# Mutating a nanobody against a BON domain-containing protein

The target is a BON domain-containing protein from Chloroflexota.

Target sequence: MPYPKCMSNENTNTQSDYHIKIRGSLDARWQNWFDDLTITLTDDGDTILSGVIVDQAALHGVLKKISNLGLTLISVNPQS

Starting nanobody, numbered sequentially along the chain: EVQLVESGGGLVQPGGSLTLSCAASGSISGISIMAWYRQAPGKKRELVAGISYGGLTRYADSVKGRFTISRDNAKNSVYLQMNSLRAEDTAVYYCAVESPFRGSDTHWGQGTLVTVSS

Folding the sequences together gives this model.
């Protein structure tokens, strides 16, 4: 097992701050469906969910929630 | 227009079980969330459980492991199975149909009383 530095800067920082855009103006009351993500409304009347997503499994969990709520996904963009 | 009819409330002893049912008439959007809320005397109405059209569920911490929400989309109906009931579960339970989008109205039922008393 690598000593704690297997979590070195480049390899252990695969987590990313994401912007996930969905169609429509989500009511902030529904923040709790998306745990650690922040709801921001765009000028176009759409919604950006933003925040740190720790791995690919967590990302797919968020996308599954979007699908299970019947929301239309526009884009998924890591922010760095 | 949506009208909601709840049923299944009643008097039950602690540790007992009840099933609440709610049927919606009229058109329900395919993005609708059906939910149960409750309001005890002197308290604000609180979410108990919600279920999306696609089956994603959410529960209040106070009912996790004891209550189960389910939904029959063909019947526009939602159900709440309440097990291991406690005195603090005593409340009027309301069915709701909600949309995740801003500006959308929540549709409420008339409520059904659940009393948990020894």
């Amino acid at each position: 097992m690598p000593y704690p530095k297997c979590m070195s800067n480049e390899n252990t920082n695969t987590q990313s701050d994401y912007h996930i855009k969905i169609r429509g103006s989500l009511d902030a009351r529904w923040q709790n469906w998306f745990d650690d993500l922040t709801i921001t409304l765009t000028d176009d009347g759409d919604t950006i969910l933003s925040g740190v997503i720790v791995d690919q499994a967590a990302l797919h969990g968020v996308l599954k929630k979007i699908s299970n709520l019947g929301l239309t996904l526009i884009s998924v963009n890591p922010q760095s | 227009e949506v009208q909601l009819v709840e049923s299944g409330g009643g008097l039950v002893q602690p540790g007992g079980s009840l099933t609440l049912s709610c049927a919606a008439s009229g058109s329900i959007s395919g993005i609708s969330i059906m939910a149960w809320y409750r309001q005890a005397p002197g308290k604000k109405r609180e979410l108990v459980a919600g279920i999306s059209y696609g089956g994603l569920t959410r529960y209040a911490d106070s009912v996790k492991g004891r209550f189960t929400i389910s939904r029959d989309n063909a019947k526009n109906s939602v159900y709440l199975q309440m097990n291991s009931l406690r005195a603090e579960d005593t409340a009027v339970y309301y069915c709701a149909v909600e949309s995740p989008f801003r500006g959308s109205d929540t549709h409420w039922g008339q409520g059904t009383l659940v009393t948990v008393s020894s």

All structures and binding effects described here are computed predictions, not experimental measurements.

## Step 1: P100K

Problem: Tell me plainly whether P100K helps or harms binding.

Solution: It harms predicted binding greatly, so the starting design stays. In the binder's CDR3 loop, P100 rests against target W30 and shares a backbone hydrogen bond with target D27. With lysine, the binder cannot be placed reliably. A charged side chain may be ill suited to this aromatic neighbor.

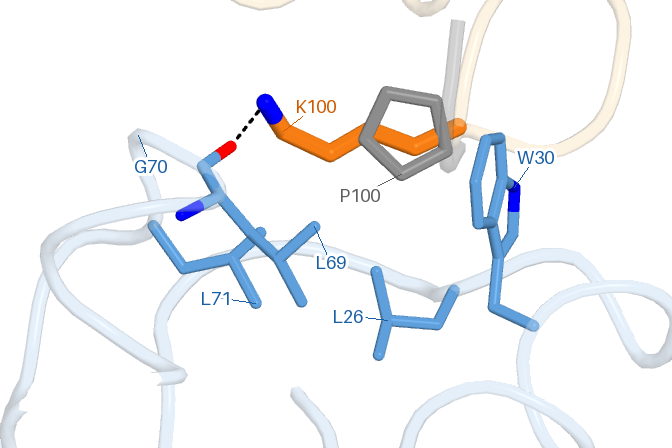
P100K, with the old side chain gray, the new one orange, and target L26, W30, L69, G70 and L71 blue. These views use one predicted model apiece and draw its polar contacts as dashes; the text counts only contacts that most of the models share.

## Step 2: R102P

Problem: Estimate whether R102P improves, impairs or maintains binding.

Solution: It likely impairs binding severely, by prediction, and is dropped. Binder R102 touches target S25, D27 and L41, pairing its backbone with that of S25. The variant has no dependable modelled position. Proline lacks an amide hydrogen and restricts the backbone, which could disrupt that pairing.

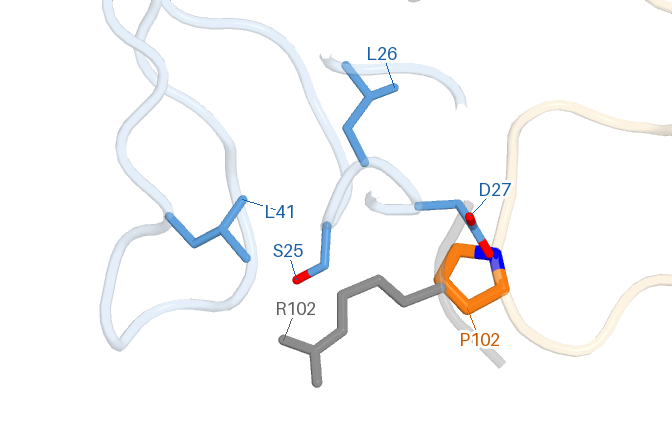
R102P beside target S25, L26, D27 and L41.

## Step 3: T57A and R102V

Problem: How would binding shift if the binder took on T57A and R102V?

Solution: Predicted binding would hardly shift, so the starting design stays. Binder position 57 only grazes target W33 with either residue. V102 gives up target L41 but keeps the S25 backbone bond and the S25 and D27 contacts. Elsewhere, binder R58 gains a salt bridge with target D35. The long arginine at 102 appears dispensable.

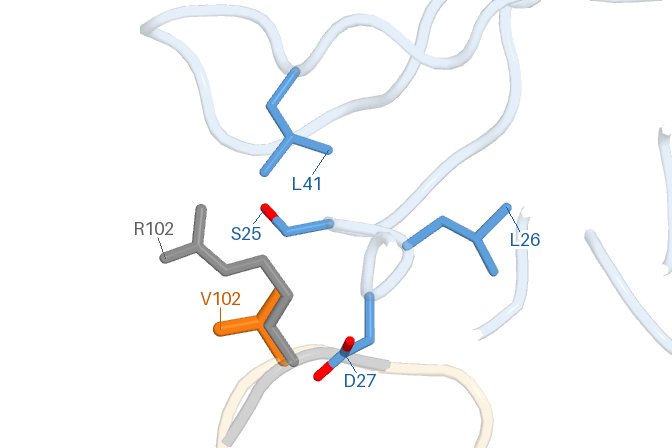
R102V near target S25, L26, D27 and L41.

## Step 4: I31T and R102V

Problem: Weaker or stronger: the binder with I31T and R102V?

Solution: Stronger, as modelled, and this becomes the best design so far. In the binder's CDR1, the smaller, polar T31 meets target G70 as isoleucine does. V102 again holds target S25 and D27 while releasing L41. Comparison with step 3 hints that I31T contributes, but neither mutation is tested alone, and the contacts do not explain the gain.

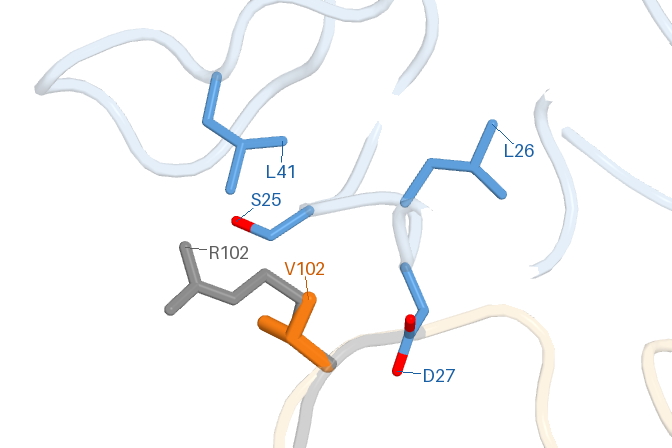
R102V alongside target S25, L26, D27 and L41.

## Step 5: S52D and S99R

Problem: Do S52D and S99R together help or hurt?

Solution: They hurt predicted binding badly and are discarded. In the binder's CDR2, S52 hydrogen bonds to the backbone of target N68 and touches L69; aspartate instead lies against W33 and N68 without that bond. Binder S99 has a backbone hydrogen bond to target W30, which R99 merely brushes.

Despite some new contacts elsewhere, binder G54 loses its backbone bond with target N68, and binder L56 leaves target W33 and L69. CDR2 seems to be unseated, though either mutation could be responsible.

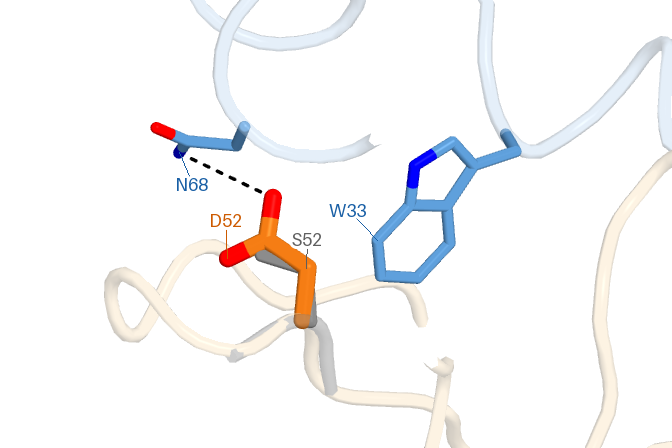
S52D near target W33 and N68, with the old binder superimposed on the new pose.

## Step 6: I33F

Problem: Should the I33F variant bind worse than the best design so far?

Solution: Yes, it is expected to bind worse, so I33 stays. Both side chains contact target W30 and W33, but the bulkier ring may push its neighbors out of place. Binder L56 loses target K65, binder E98 loses a salt bridge with target R29, and binder S99 loses its backbone bond to target W30.

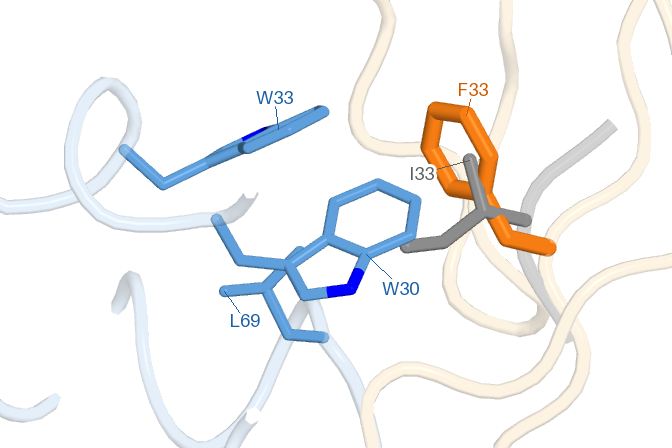
I33F beside target W30, W33 and L69.

## Step 7: E98W and V102N

Problem: Tell me plainly whether E98W with V102N helps or harms binding.

Solution: The pair does great harm to computed binding and is set aside. Binder E98 pairs with target R29 and leans on W30, while binder V102 lies along target S25 and D27. The variant yields no trustworthy complex. Tryptophan cannot form the salt bridge, a plausible cause, but V102N may share the blame.

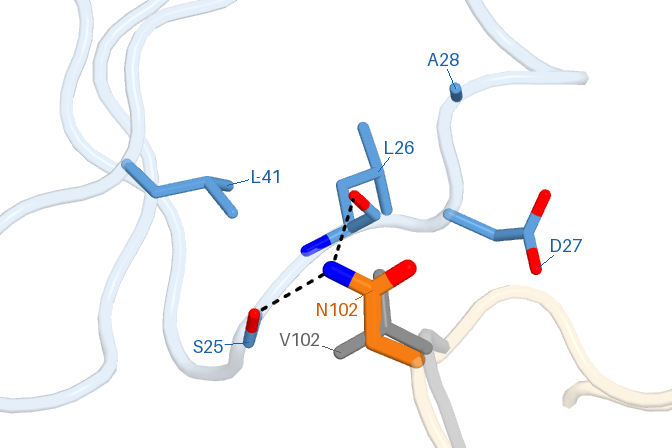
V102N with target S25, L26, D27, A28 and L41.

## Step 8: S52E

Problem: Estimate whether S52E improves, impairs or maintains binding.

Solution: It is predicted to impair binding severely, so S52 stays. The binder's small serine bonds to the backbone of target N68 and sits against L69. With glutamate, no reliable binding arrangement emerges. A longer, charged side chain probably fits poorly and cannot replace the hydroxyl as a hydrogen bond donor.

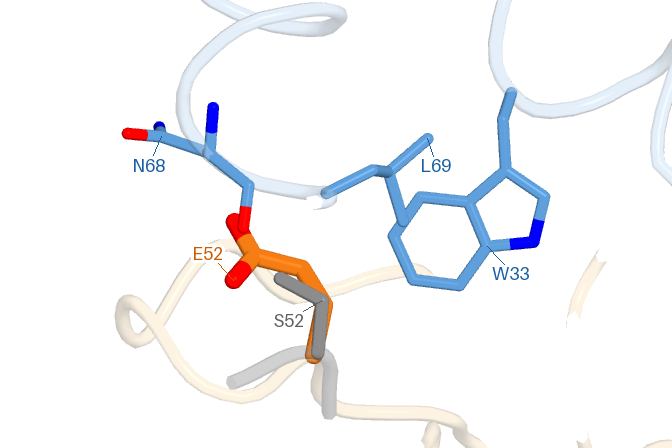
S52E near target W33, N68 and L69.

## Step 9: V102Y

Problem: How would binding shift if the binder took on V102Y?

Solution: It would be expected to weaken, so V102 stays. Tyrosine keeps valine's backbone bond with target S25 and its contacts with S25 and D27, but the large ring finds no new partner. Elsewhere, binder R58 loses touch with target N32. The local contacts do not explain the decline.

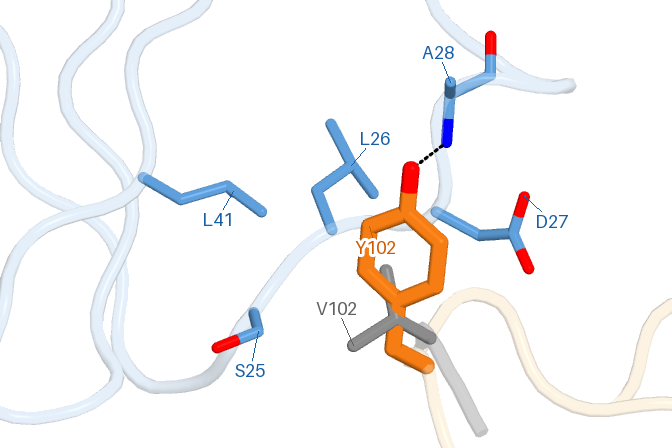
V102Y beside target S25, L26, D27, A28 and L41.

## Step 10: P100L

Problem: Weaker or stronger: the binder with P100L?

Solution: Stronger in the prediction, and P100L is carried forward. Leucine preserves proline's backbone bond with target D27 and reaches target L26, W30, L69 and L71. Its backbone also bonds to W30, and binder F101 gains contact with target S25. Filling this hydrophobic patch probably explains the gain, and would also explain why charged lysine fares so poorly here.

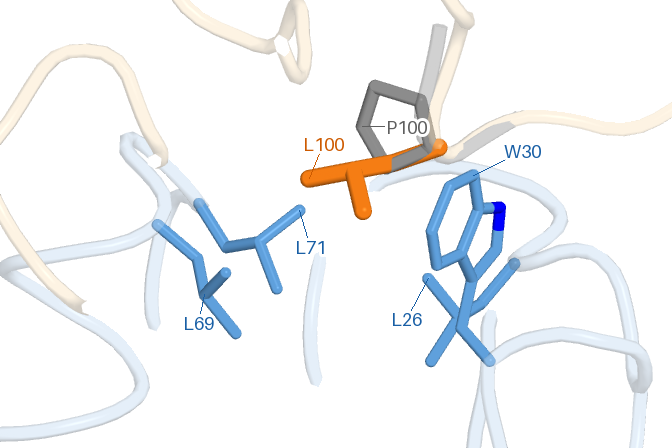
P100L among target L26, W30, L69 and L71.

## Step 11: S52T, S99T and S104T

Problem: Do S52T, S99T and S104T together help or hurt?

Solution: They hurt modelled binding greatly, and none is kept. Binder T52 touches target W33 and L69 but lacks serine's bond to the N68 backbone. The backbone of binder S99 now bonds to target R29 and W30, whereas T99 retains only W30. Binder position 104 makes no lasting contact either way. The added methyl groups may disturb closely fitted hydrogen bonds, though their effects cannot be separated.

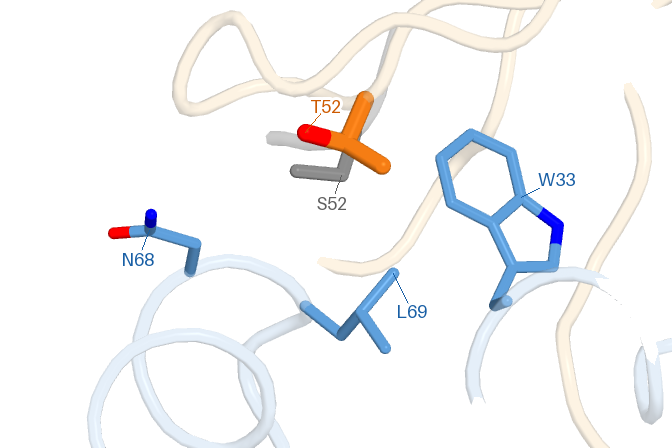
S52T near target W33, N68 and L69.

## Step 12: I33L, S99I and L100D

Problem: May I ask whether the variant with I33L, S99I and L100D should bind worse than the best design so far?

Solution: Yes, far worse by prediction, and it is dropped. Binder I33, S99 and L100 all engage target W30, and with all three replaced the binder has no credible placement. Putting aspartate's charge into leucine's hydrophobic patch is a likely cost, but the other mutations may contribute.

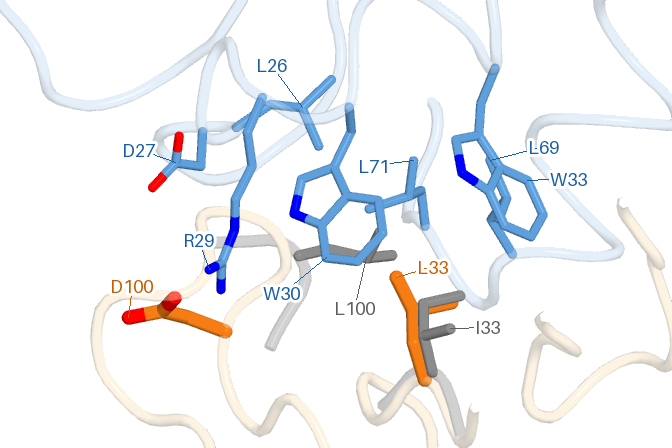
L100D and I33L, with the variant overlaid on the earlier design's pose, near target L26, D27, R29, W30, W33, L69 and L71.

## Step 13: G30R

Problem: Tell me plainly whether G30R helps or harms binding.

Solution: It helps predicted binding and joins the best design so far. Binder position 30, in CDR1, only skims target L69 and G70 as either glycine or arginine. Binder L100 even loses its backbone bond to target W30, so the contacts leave this improvement unexplained.

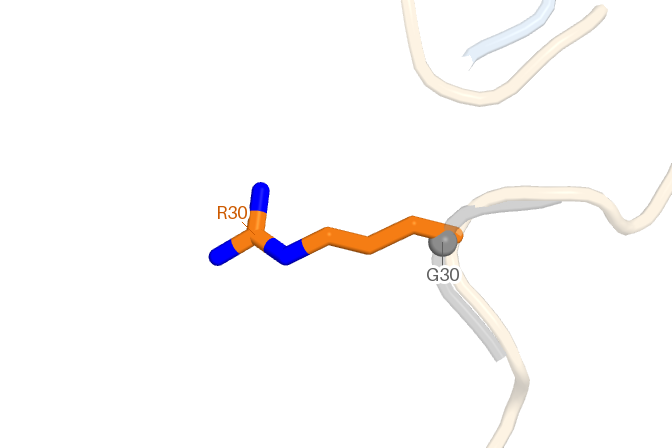
G30R, with no target residue close enough to be drawn.

## Step 14: S32D, G54R and R58K

Problem: Estimate whether S32D, G54R and R58K together improve, impair or maintain binding.

Solution: They are predicted to improve it, and all three are carried forward. Binder G54 shares a backbone bond with target N68; R54 instead rests against N68 and hydrogen bonds to target S67, including its backbone. Binder R58 touches target W33 but lies near the like charge of K65, whereas K58 contacts target N32 and W33 without that close approach. Binder position 32 has no stable contact before or after.

New hydrogen bonds and reduced repulsion could both contribute, but no mutation can be credited alone.

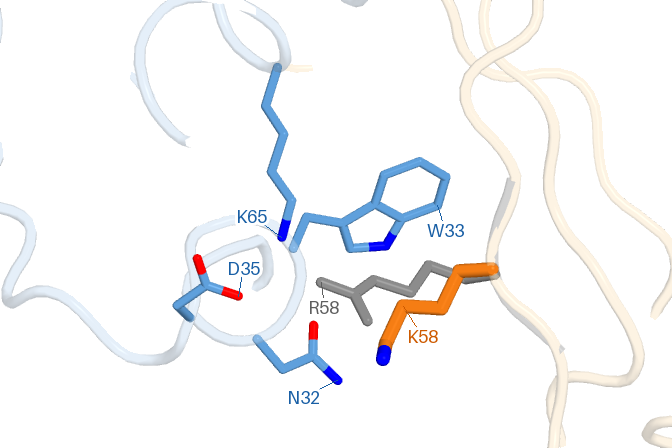
R58K beside target N32, W33, D35 and K65.

## Step 15: I33V, K58A and V102R

Problem: How would binding shift if the binder took on I33V, K58A and V102R?

Solution: Computed binding would weaken, so none is adopted. Binder V33 still touches target W30 and W33, while A58 keeps W33 but loses N32. Binder R54 also loses its bond to the target S67 backbone. Binder R102 regains target L41, and L100 regains its backbone bond to target W30, but these apparently fail to offset the losses. No single cause is isolated.

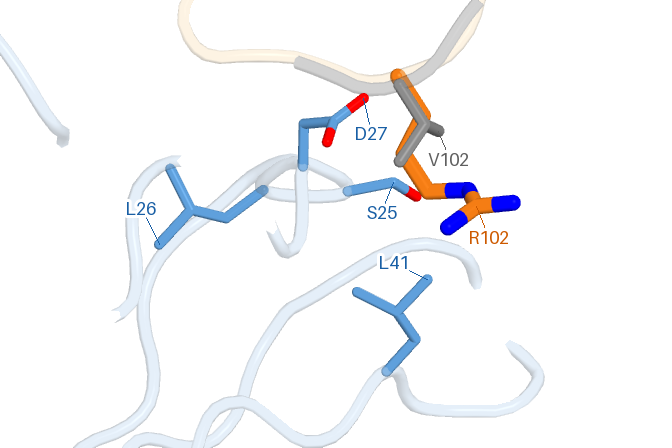
V102R near target S25, L26, D27 and L41.

## Step 16: L100P

Problem: Weaker or stronger: the binder with L100P?

Solution: Much weaker, as modelled, so L100 stays. Proline keeps the backbone bond with target D27 and touches L26 and W30, but it does not reach L69 or L71. Binder S99 also loses its backbone bond to target W30. This reversal supports the inference that leucine's hydrophobic reach matters.

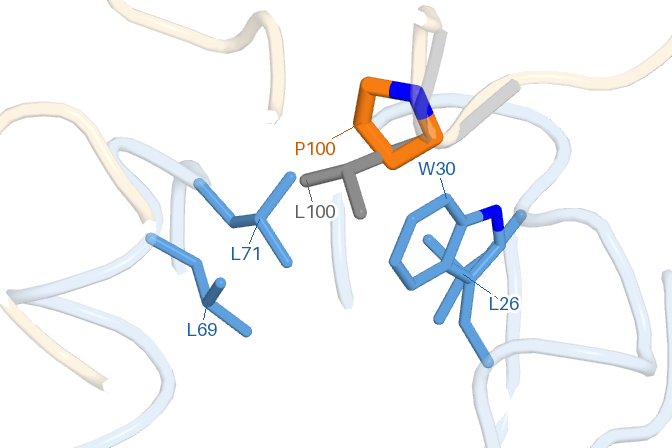
L100P among target L26, W30, L69 and L71.

## Step 17: I33E and S99D

Problem: Do I33E and S99D together help or hurt?

Solution: They hurt predicted binding severely and are rejected. Binder I33 spans target W30 and W33, whereas glutamate meets only W30. D99 keeps the backbone bond to W30, and binder L100 gains one, but binder T31 and K58 lose target G70 and N32 respectively. Two carboxylates near the tryptophans are probably costly to shield from water, though their shares are unknown.

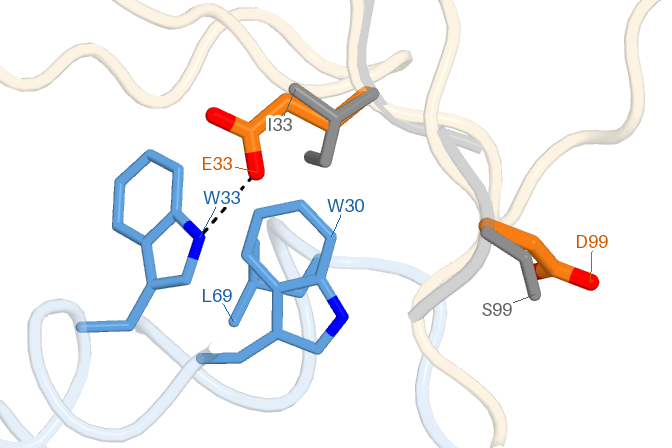
I33E and S99D beside target W30, W33 and L69.

## The resulting design

The best design overall comes from step 14. It carries G30R, I31T, S32D, G54R, R58K, P100L and R102V, and is predicted to bind far better than the start, with a confidently modelled interface.

Final sequence: EVQLVESGGGLVQPGGSLTLSCAASGSISRTDIMAWYRQAPGKKRELVAGISYRGLTKYADSVKGRFTISRDNAKNSVYLQMNSLRAEDTAVYYCAVESLFVGSDTHWGQGTLVTVSS

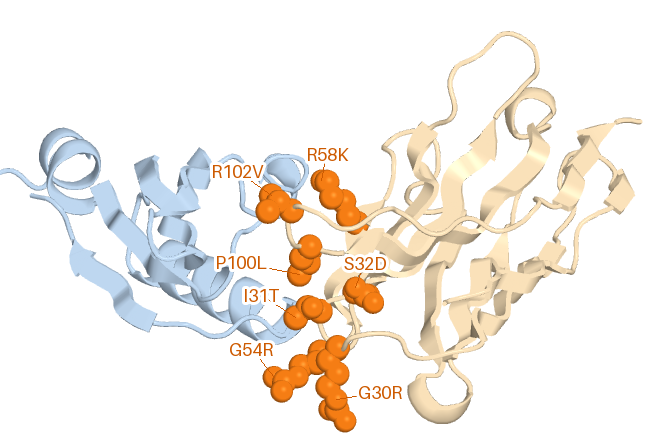
The whole final complex, with the target pale blue, the binder pale orange, and side chains that differ from the start as orange spheres.

## What does this target want from a binder?

The predictions favor medium-sized hydrophobic side chains against target W30, W33, L69 and L71. Leucine at binder position 100 has the clearest support, and isoleucine suits position 33 better than phenylalanine. Binder L56 and F101 also cover this surface, though neither is varied.

Around that patch, they favor keeping the binder's polar links: a small S52 bonded to target N68, an acidic E98 paired with target R29, and backbone bonds from positions 99, 100 and 102 to target W30, D27 and S25 respectively. A compact valine suffices at 102. Binder T31, D32, R54 and K58 are favored only as parts of combinations, and R30 helps for no evident structural reason.

The predictions disfavor lysine or proline at binder position 100, proline or tyrosine at 102, and glutamate at 52. Every variant that replaces S52, E98 or S99 fares far worse, as do those with an acid at 33 or 100, although most of these carry several mutations at once.